Substitutions in an antibody against Aeropyrum pernix lumazine synthase

The target is 6,7-dimethyl-8-ribityllumazine synthase from Aeropyrum pernix: MSCGDKIRIAIVVSEFNYDVTRVMEEKAIDHARFLGAEVSLVARSPGTFDTPFIVSRLLATHSEVDAVAVLGAVIKGDTKHDEVVAHQAARKLLDLSIEYGKPVTLGIIGPGASRLEAIERAEEYARRAVESAVKLARRSKELSGEC

The starting Fv, with its heavy chain (HC) and light chain (LC) each numbered sequentially: VH: DVQLQESGPSLVKPSQTLSLTCSVTGDSITAHESSWIRKFPGNRLEYMGFVNFTGRRIYNPSLKSRISITRDTSKNQYYLDLNSVTTEDTATYYCANRRDAYWGQGTLVTVSA VL: DIVLTQSPATLSVTPGNSVSLSCRASQSVNTALHWYQQKSHESPRLLIKYADELFSGIPSRFSGSGSGTDFTLSINSVETEDFGMYFCQQGYLNPPTFGGGTKLEIK

Here is the predicted structure of the unmutated complex.
């Protein structure tokens, strides 16, 4: 047993504003590999609101996954309904993280970003979400005495 | 280092509940996943289910609502209850820990009238 | 459920020779494929986790390879203590499932 064991993550990508989230997906996968983590799967969600369902199913069925990074974008001009939906999704994702005892990190751009700002932030948010997922997974193992 | 030991009856009658205990030493059951696996005559292994450190239970659908895995963290023990057993439940039952890295010695349970 | 098919069912080998045991999954399990040894009257012993990661305390003559659907356990220079049953297990999709086993016996 070792804290140096490879961390296996899943990436959940919202397809809403996919021109942005497609870039986030690519950068998240690249960064996971840079960190020496394995990407066990990439799952897609129609929108940010749907991500808690996808994460719940993934965590229930894929026990090898140590952590999940959720990627999404909410752009200025999207309705106030979309903003409320994003906040509710984020709250439920945190609940799922605690329920399953595995990190679920958020790389969600906005609300309030222009499309150009979102494209410019895509790499940073994706890398940060993946970085946090890997680090939290390792710290979780340390706290459980696995290392 | 980590040691697991199954205990419970070796003979159970059909329609009764099979109840087994796994005693763990050298590690806390709250730190890792705790599982039950059985081996049928003929060397077929079946993963029955596990409980993670938060208490969430994942069961094999083939056992439906017959299975319950519970734990007592103060005794560092976890348990298997399998309801309404039949002769097809005759098997050697193992408990395992740390993503099935460490196994108990196993206990043969025979279901017979 | 993901079905794991192990072949051959029985493998006879003279000590000192090398062998390879196969495990094939009905769908991709990525790298989440584990190998166990079980000798008579003993519990299963973890040999290889995640396709190719040798478990602590296991002799280096054991190695694993593969990803996706096809996996191999290799034993270089089989020793008399290695005879017994070998099982693969996938941990990718719940419920975890096991292969039917390969019996390694003395030729």

All structures and binding effects described here were computed, not measured.

Trial 1. Combining HC p.Ala31Ile, p.His32Asn and p.Arg56Lys with LC p.Asn94Glu sharply decreased predicted affinity. No reliable binding pose emerged. In the starting design, HC Ala31 and His32 lay against target Ser144 and Glu146, and HC Arg56 formed a salt bridge with target Glu99. LC Asn94 hydrogen-bonded to target Ala60, Thr61 and Ser63. Glutamate lacks asparagine's side-chain donor and might have disrupted that network, though no single substitution could be blamed.

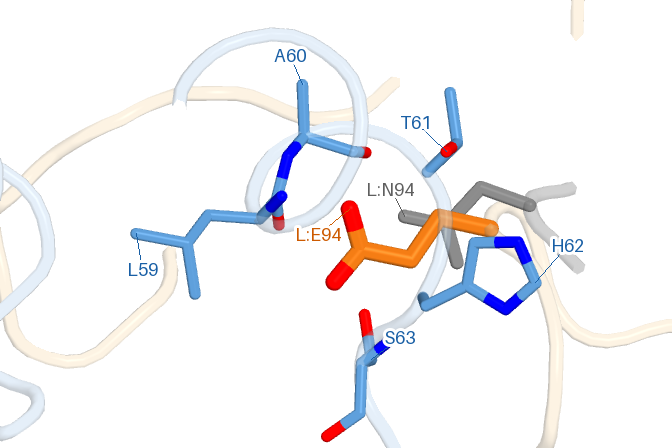
LC p.Asn94Glu on the earlier pose beside target Ala60, Thr61 and Ser63, with the old side chain gray, the new one orange and the target blue. Throughout, dashed lines are the polar contacts of just the one model drawn; the text follows the consensus of the predictions, so the two can differ.

Trial 2. With HC p.Asp100Gly and LC p.Tyr50Thr, the antibody was predicted to bind better, and it became the current lead. HC position 100, in CDR3, made no stable target contact before or after. The smaller LC Thr50 still touched target Arg8 but no longer reached Glu64. Meanwhile, HC Phe50 and Arg99 settled against target Ser63 and Glu64, and LC Glu53 lost its salt bridge to Arg8. These mixed changes did not reveal which substitution helped.

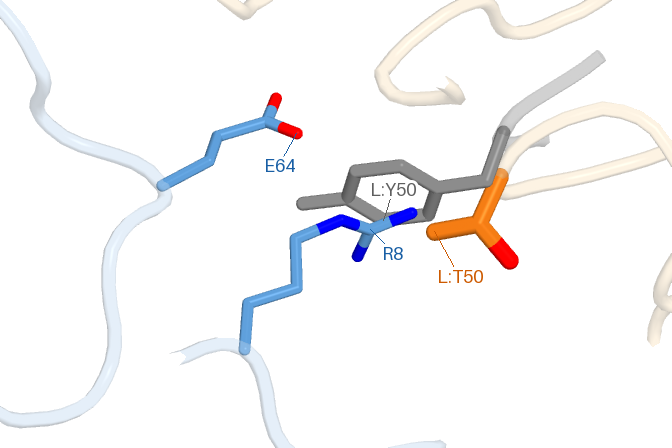
LC p.Tyr50Thr with target Arg8 and Glu64.

Trial 3. HC p.Ala31Ile, p.Phe50Met and p.Phe53Trp, together with LC p.Tyr92Phe, caused a large decrease in predicted affinity. The complex could not be modelled with confidence. In the current lead, HC Ala31 grazed target Ser144, while HC Phe50 and Phe53 rested on target Ser63 and Gly101. LC Tyr92 lay against target His62 and hydrogen-bonded to the Ser40 backbone. Added bulk or the missing tyrosine hydroxyl could each have contributed.

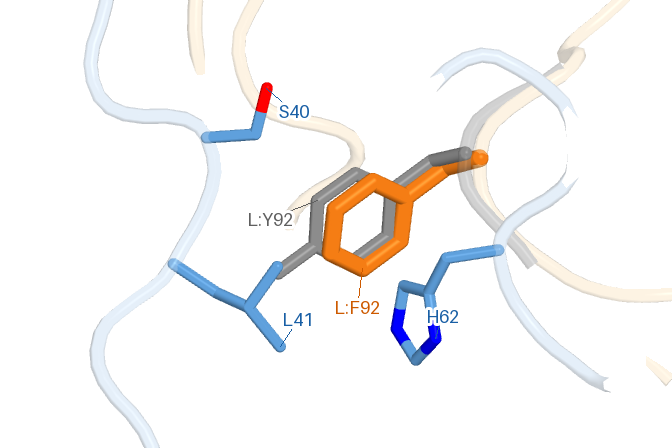
LC p.Tyr92Phe on the earlier pose, near target Ser40 and His62.

Trial 4. A variant carrying HC p.Asn52His and LC p.His34Arg was predicted to bind much worse. Its position on the target was uncertain. HC Asn52 had only brushed target Tyr100, whereas LC His34 had pressed against target Glu64 and hydrogen-bonded to it. Arginine would complement that acid in charge, but may have been too long for a site that histidine already reached.

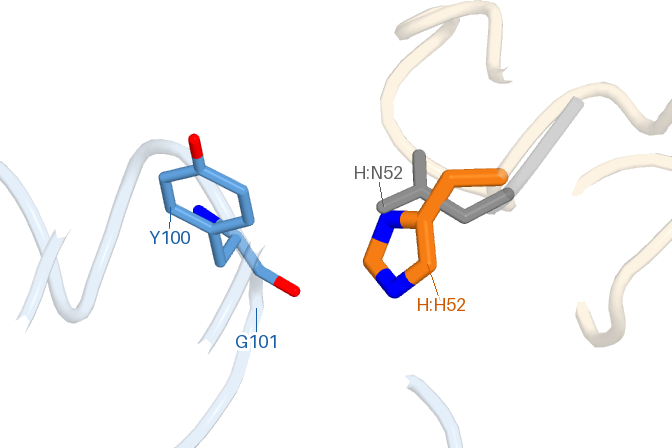
HC p.Asn52His on the earlier pose, near target Tyr100 and Gly101.

Trial 5. Predicted affinity decreased steeply with HC p.Arg98His and LC p.Gly91Lys. No dependable pose was found. Both original CDR3 residues had made only glancing contact, HC Arg98 with target Gly145 and LC Gly91 with target Glu64. They may have mattered more for loop shape, and a lysine needs room that glycine does not.

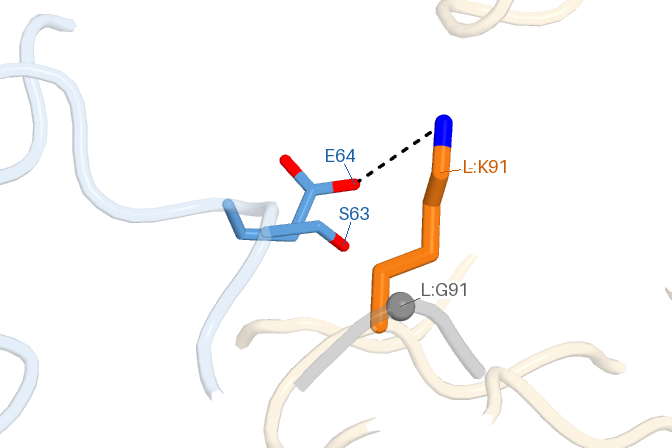
LC p.Gly91Lys with target Ser63 and Glu64.

Trial 6. On its own, LC p.Tyr92Met was predicted to bind worse. Methionine kept the contact with target His62 but could not replace the tyrosine's hydrogen bond to the target Ser40 backbone. LC Thr31 also lost a hydrogen bond to target Arg8. Tyrosine probably suited this spot because it offered both a broad ring and a polar tip.

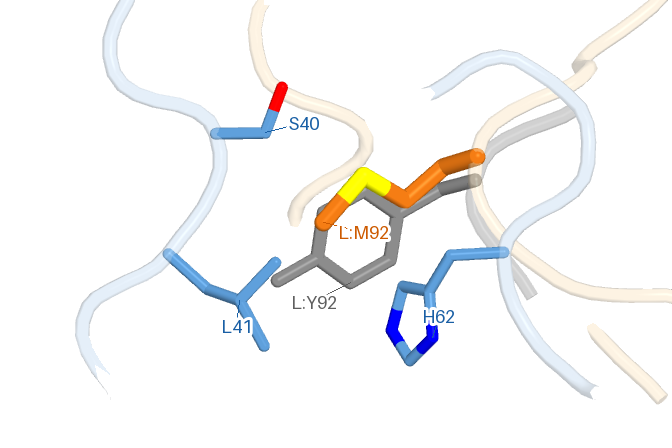
LC p.Tyr92Met with target Ser40, Leu41 and His62.

Trial 7. The single substitution LC p.Gly91Pro greatly decreased predicted affinity. No credible pose remained, although the glycine had scarcely touched target Glu64. Proline adds bulk and restricts the backbone, so it may have distorted the CDR3 loop that carried LC Tyr92, Leu93 and Asn94 to the target.

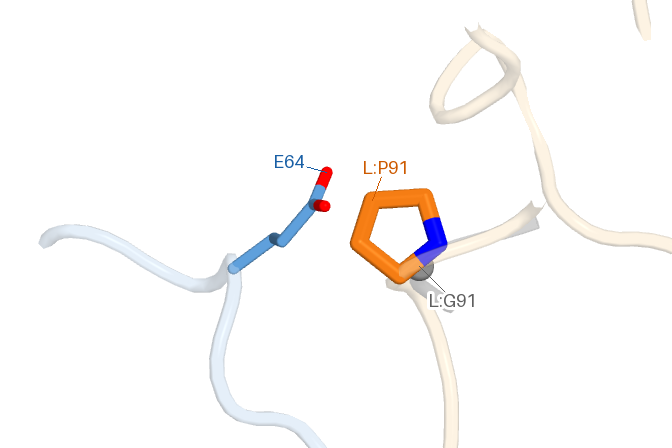
LC p.Gly91Pro on the earlier pose, beside target Glu64.

Trial 8. When LC p.Gly91Pro was paired with LC p.Thr50Val, the design was predicted to bind far worse than the current lead. Again the pose was unresolved. Valine resembles the threonine that had rested on target Arg8, but lacks its hydroxyl. Since proline alone had already produced a large decrease, little could be learned about valine.

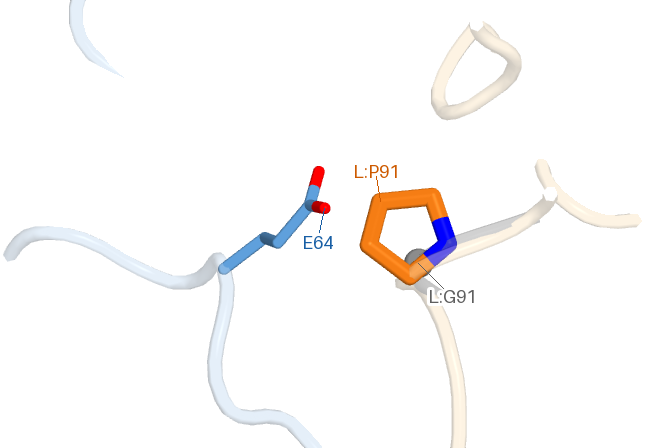
LC p.Gly91Pro from the double variant, placed on the earlier pose near target Glu64.

Trial 9. LC p.Gln89Tyr with LC p.Tyr92Met led to a large decrease in predicted affinity. Tyr89, like the glutamine, only skimmed target Glu64. Met92 lay against target Ser40, without the tyrosine's hydrogen bond or its His62 contact. LC Gly91 gained a backbone hydrogen bond to target Ser63, but HC Arg99 lost its contact with Glu64. The decrease exceeded that for methionine alone, suggesting that the bulky Tyr89 disturbed its surroundings.

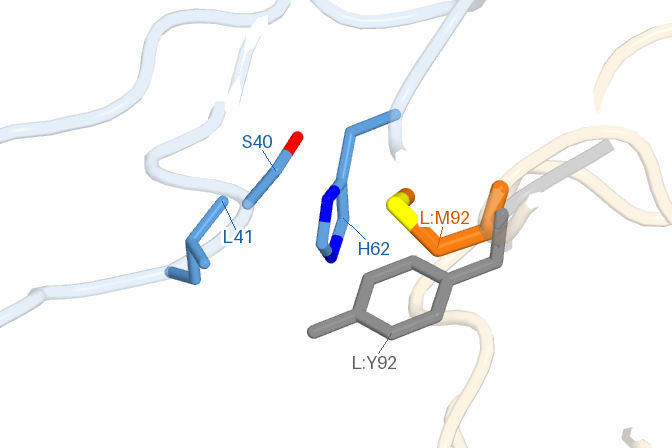
LC p.Tyr92Met from the double variant, with target Ser40 and His62.

Trial 10. HC p.His32Ser and p.Asn52Leu, plus LC p.Thr31Asp and p.Gln89Lys, left predicted affinity essentially unchanged, and none was carried forward. HC Ser32 gave up the histidine's contacts with target Ser144 and Glu146, while HC Leu52 made fuller contact with target Tyr100. LC Asp31 replaced threonine's hydrogen bonds to target Arg8 and Glu38 with a salt bridge to Arg8, at the price of a like charge near Glu38. LC Lys89 made no lasting contact. Gains and losses may have cancelled.

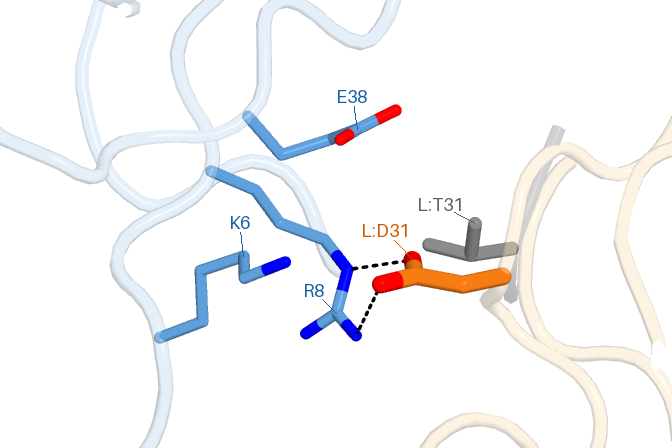
LC p.Thr31Asp with target Lys6, Arg8 and Glu38.

Trial 11. With HC p.Phe50Tyr and LC p.Thr50Ala, p.Glu53Gln and p.Gly91Thr, the antibody was predicted to bind much worse. No trustworthy pose was obtained. HC Phe50 had touched target Ser63, and LC Thr50 target Arg8. LC Glu53 had hydrogen-bonded to the target Lys6 backbone while sitting near Asp5, a repulsion that glutamine should have eased. Replacing LC Gly91 was again a plausible cause, though it was not isolated here.

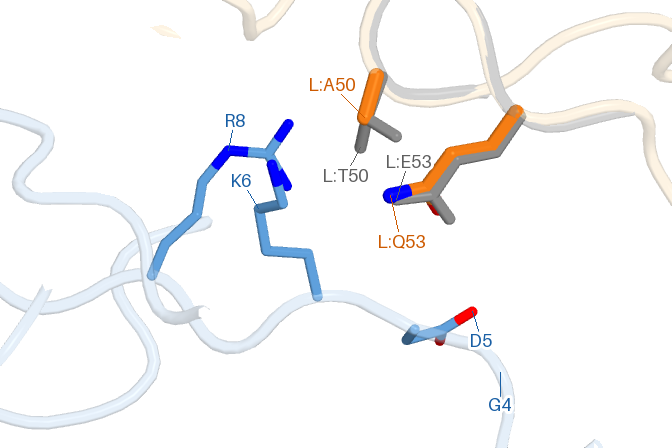
LC p.Glu53Gln and p.Thr50Ala on the earlier pose, near target Asp5, Lys6 and Arg8.

Trial 12. LC p.Thr50Tyr increased predicted affinity, giving a new current lead. Threonine had touched only target Arg8, but the restored tyrosine spanned Arg8 and Glu64 and hydrogen-bonded to the latter, which probably explained the gain. LC Glu53 also recovered its salt bridge to Arg8. The design now differed from the start only by HC p.Asp100Gly, so that substitution accounted for the predicted advantage over the start. It presumably acted indirectly, by freeing the loop or removing a negative charge.

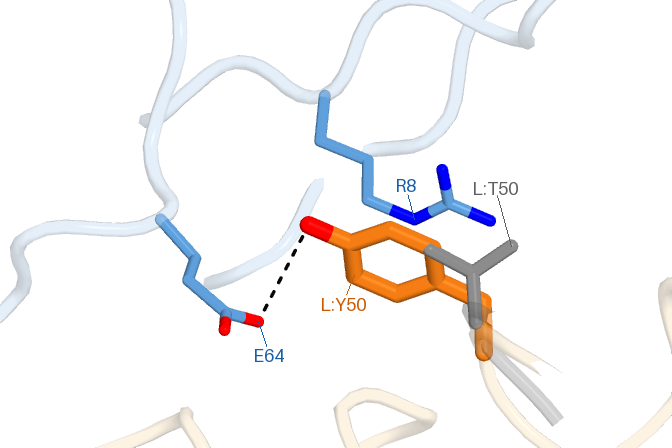
LC p.Thr50Tyr with target Arg8 and Glu64.

Trial 13. Predicted affinity decreased markedly with HC p.Phe50Ser and p.Thr54Asp alongside LC p.Thr31Ile and p.Tyr50Pro. The variant had no well-defined pose. The substitutions removed the rings that had rested on target Ser63, Arg8 and Glu64, as well as the LC Thr31 hydroxyl facing target Glu38. HC Thr54 had hydrogen-bonded to the backbone of target Glu99, where an aspartate might also have met repulsion.

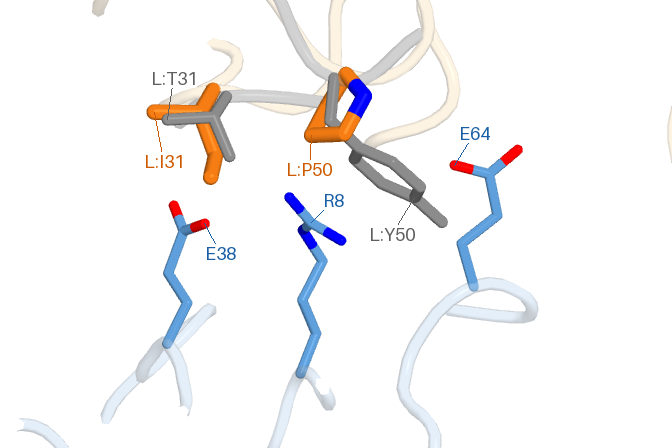
LC p.Tyr50Pro and p.Thr31Ile on the earlier pose, with target Arg8, Glu38 and Glu64.

Trial 14. The combination of LC p.Thr31Asn, p.Ala32Lys, p.His34Asn and p.Lys49Asn was predicted to bind far worse. It could not be placed reliably on the target. LC Thr31 and His34 had hydrogen-bonded to target Glu38 and Glu64, and the framework residue LC Lys49 had formed a salt bridge with target Asp5, which neutral asparagine could not reproduce. Lysine may also have crowded the spot where LC Ala32 just reached Glu64.

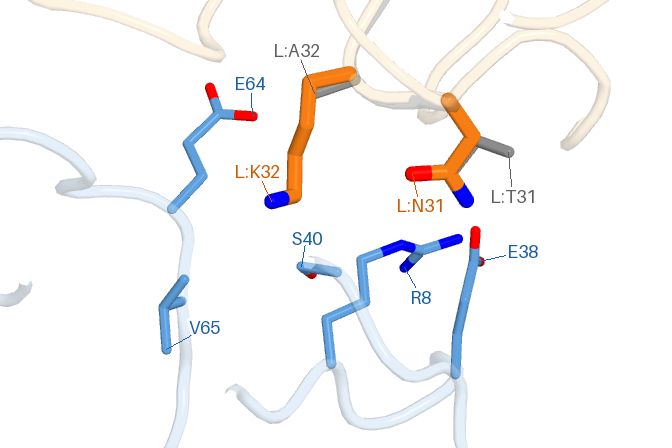
LC p.Thr31Asn and p.Ala32Lys on the earlier pose, near target Glu38, Ser40 and Glu64.

Trial 15. Together, HC p.Ile29Val, p.Thr30Ala, p.His32Asn and p.Arg56Lys increased predicted affinity, and all were kept. HC positions 29 and 30 had no persistent target contact either way. HC Asn32 only brushed target Ser144 and Glu146, while HC Arg98 gained the kind of contact with Glu146 that the histidine had made. HC Lys56 retained the salt bridge to target Glu99 and lay against Tyr100, though without arginine's hydrogen bond. The contacts did not clearly explain the gain. Asn32 and Lys56 had both appeared in trial 1, which cast suspicion there on HC p.Ala31Ile or LC p.Asn94Glu.

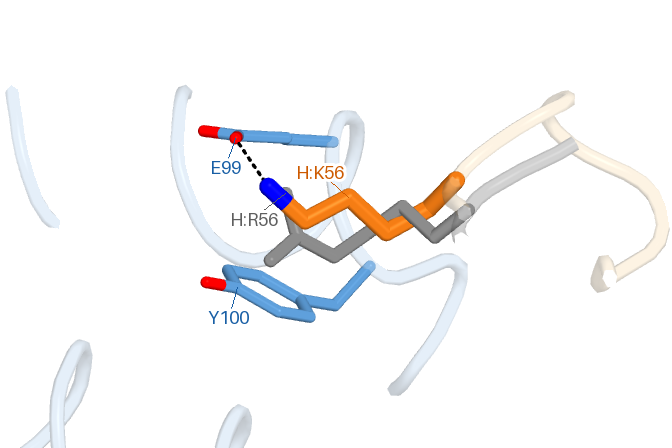
HC p.Arg56Lys with target Glu99 and Tyr100.

This last design was the best overall, with a confidently modelled interface, and was predicted to bind far better than the start. It carried HC p.Ile29Val, p.Thr30Ala, p.His32Asn, p.Arg56Lys and p.Asp100Gly, with the original LC: VH: DVQLQESGPSLVKPSQTLSLTCSVTGDSVAANESSWIRKFPGNRLEYMGFVNFTGKRIYNPSLKSRISITRDTSKNQYYLDLNSVTTEDTATYYCANRRGAYWGQGTLVTVSA VL: DIVLTQSPATLSVTPGNSVSLSCRASQSVNTALHWYQQKSHESPRLLIKYADELFSGIPSRFSGSGSGTDFTLSINSVETEDFGMYFCQQGYLNPPTFGGGTKLEIK

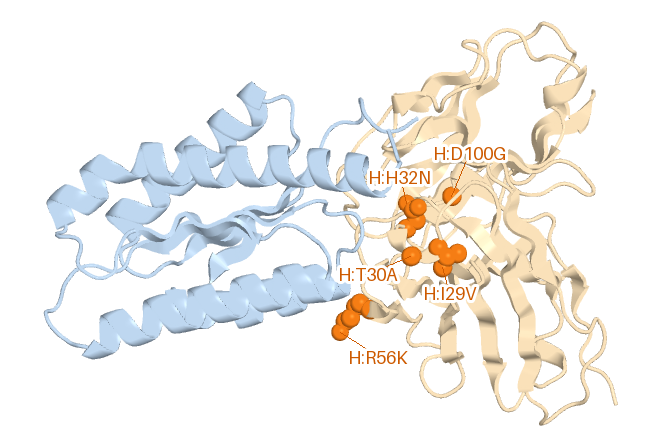
The final complex, with the target pale blue, the antibody pale orange and the side chains that differ from the start as orange spheres.

On this target, the predictions favored meeting acidic residues with positive charges or hydrogen-bond donors. HC Lys56, HC Arg99 and LC Lys49 paired with target Glu99, Asp66 and Asp5, while LC Thr31 and His34 bonded to target Glu38 and Glu64. Single substitutions gave the clearest support for tyrosine at LC 50, spanning target Arg8 and Glu64, and at LC 92, against target His62. They also supported glycine at HC 100 and LC 91.

Every lead also kept the small HC Ala31, the rings of HC Phe50 and Phe53, and the polar HC Thr54 and LC Asn94, although these were never tested individually. The predictions argued against proline at LC 91 and methionine at LC 92. More tentatively, they disfavored bulkier side chains around target Glu64, even positively charged ones.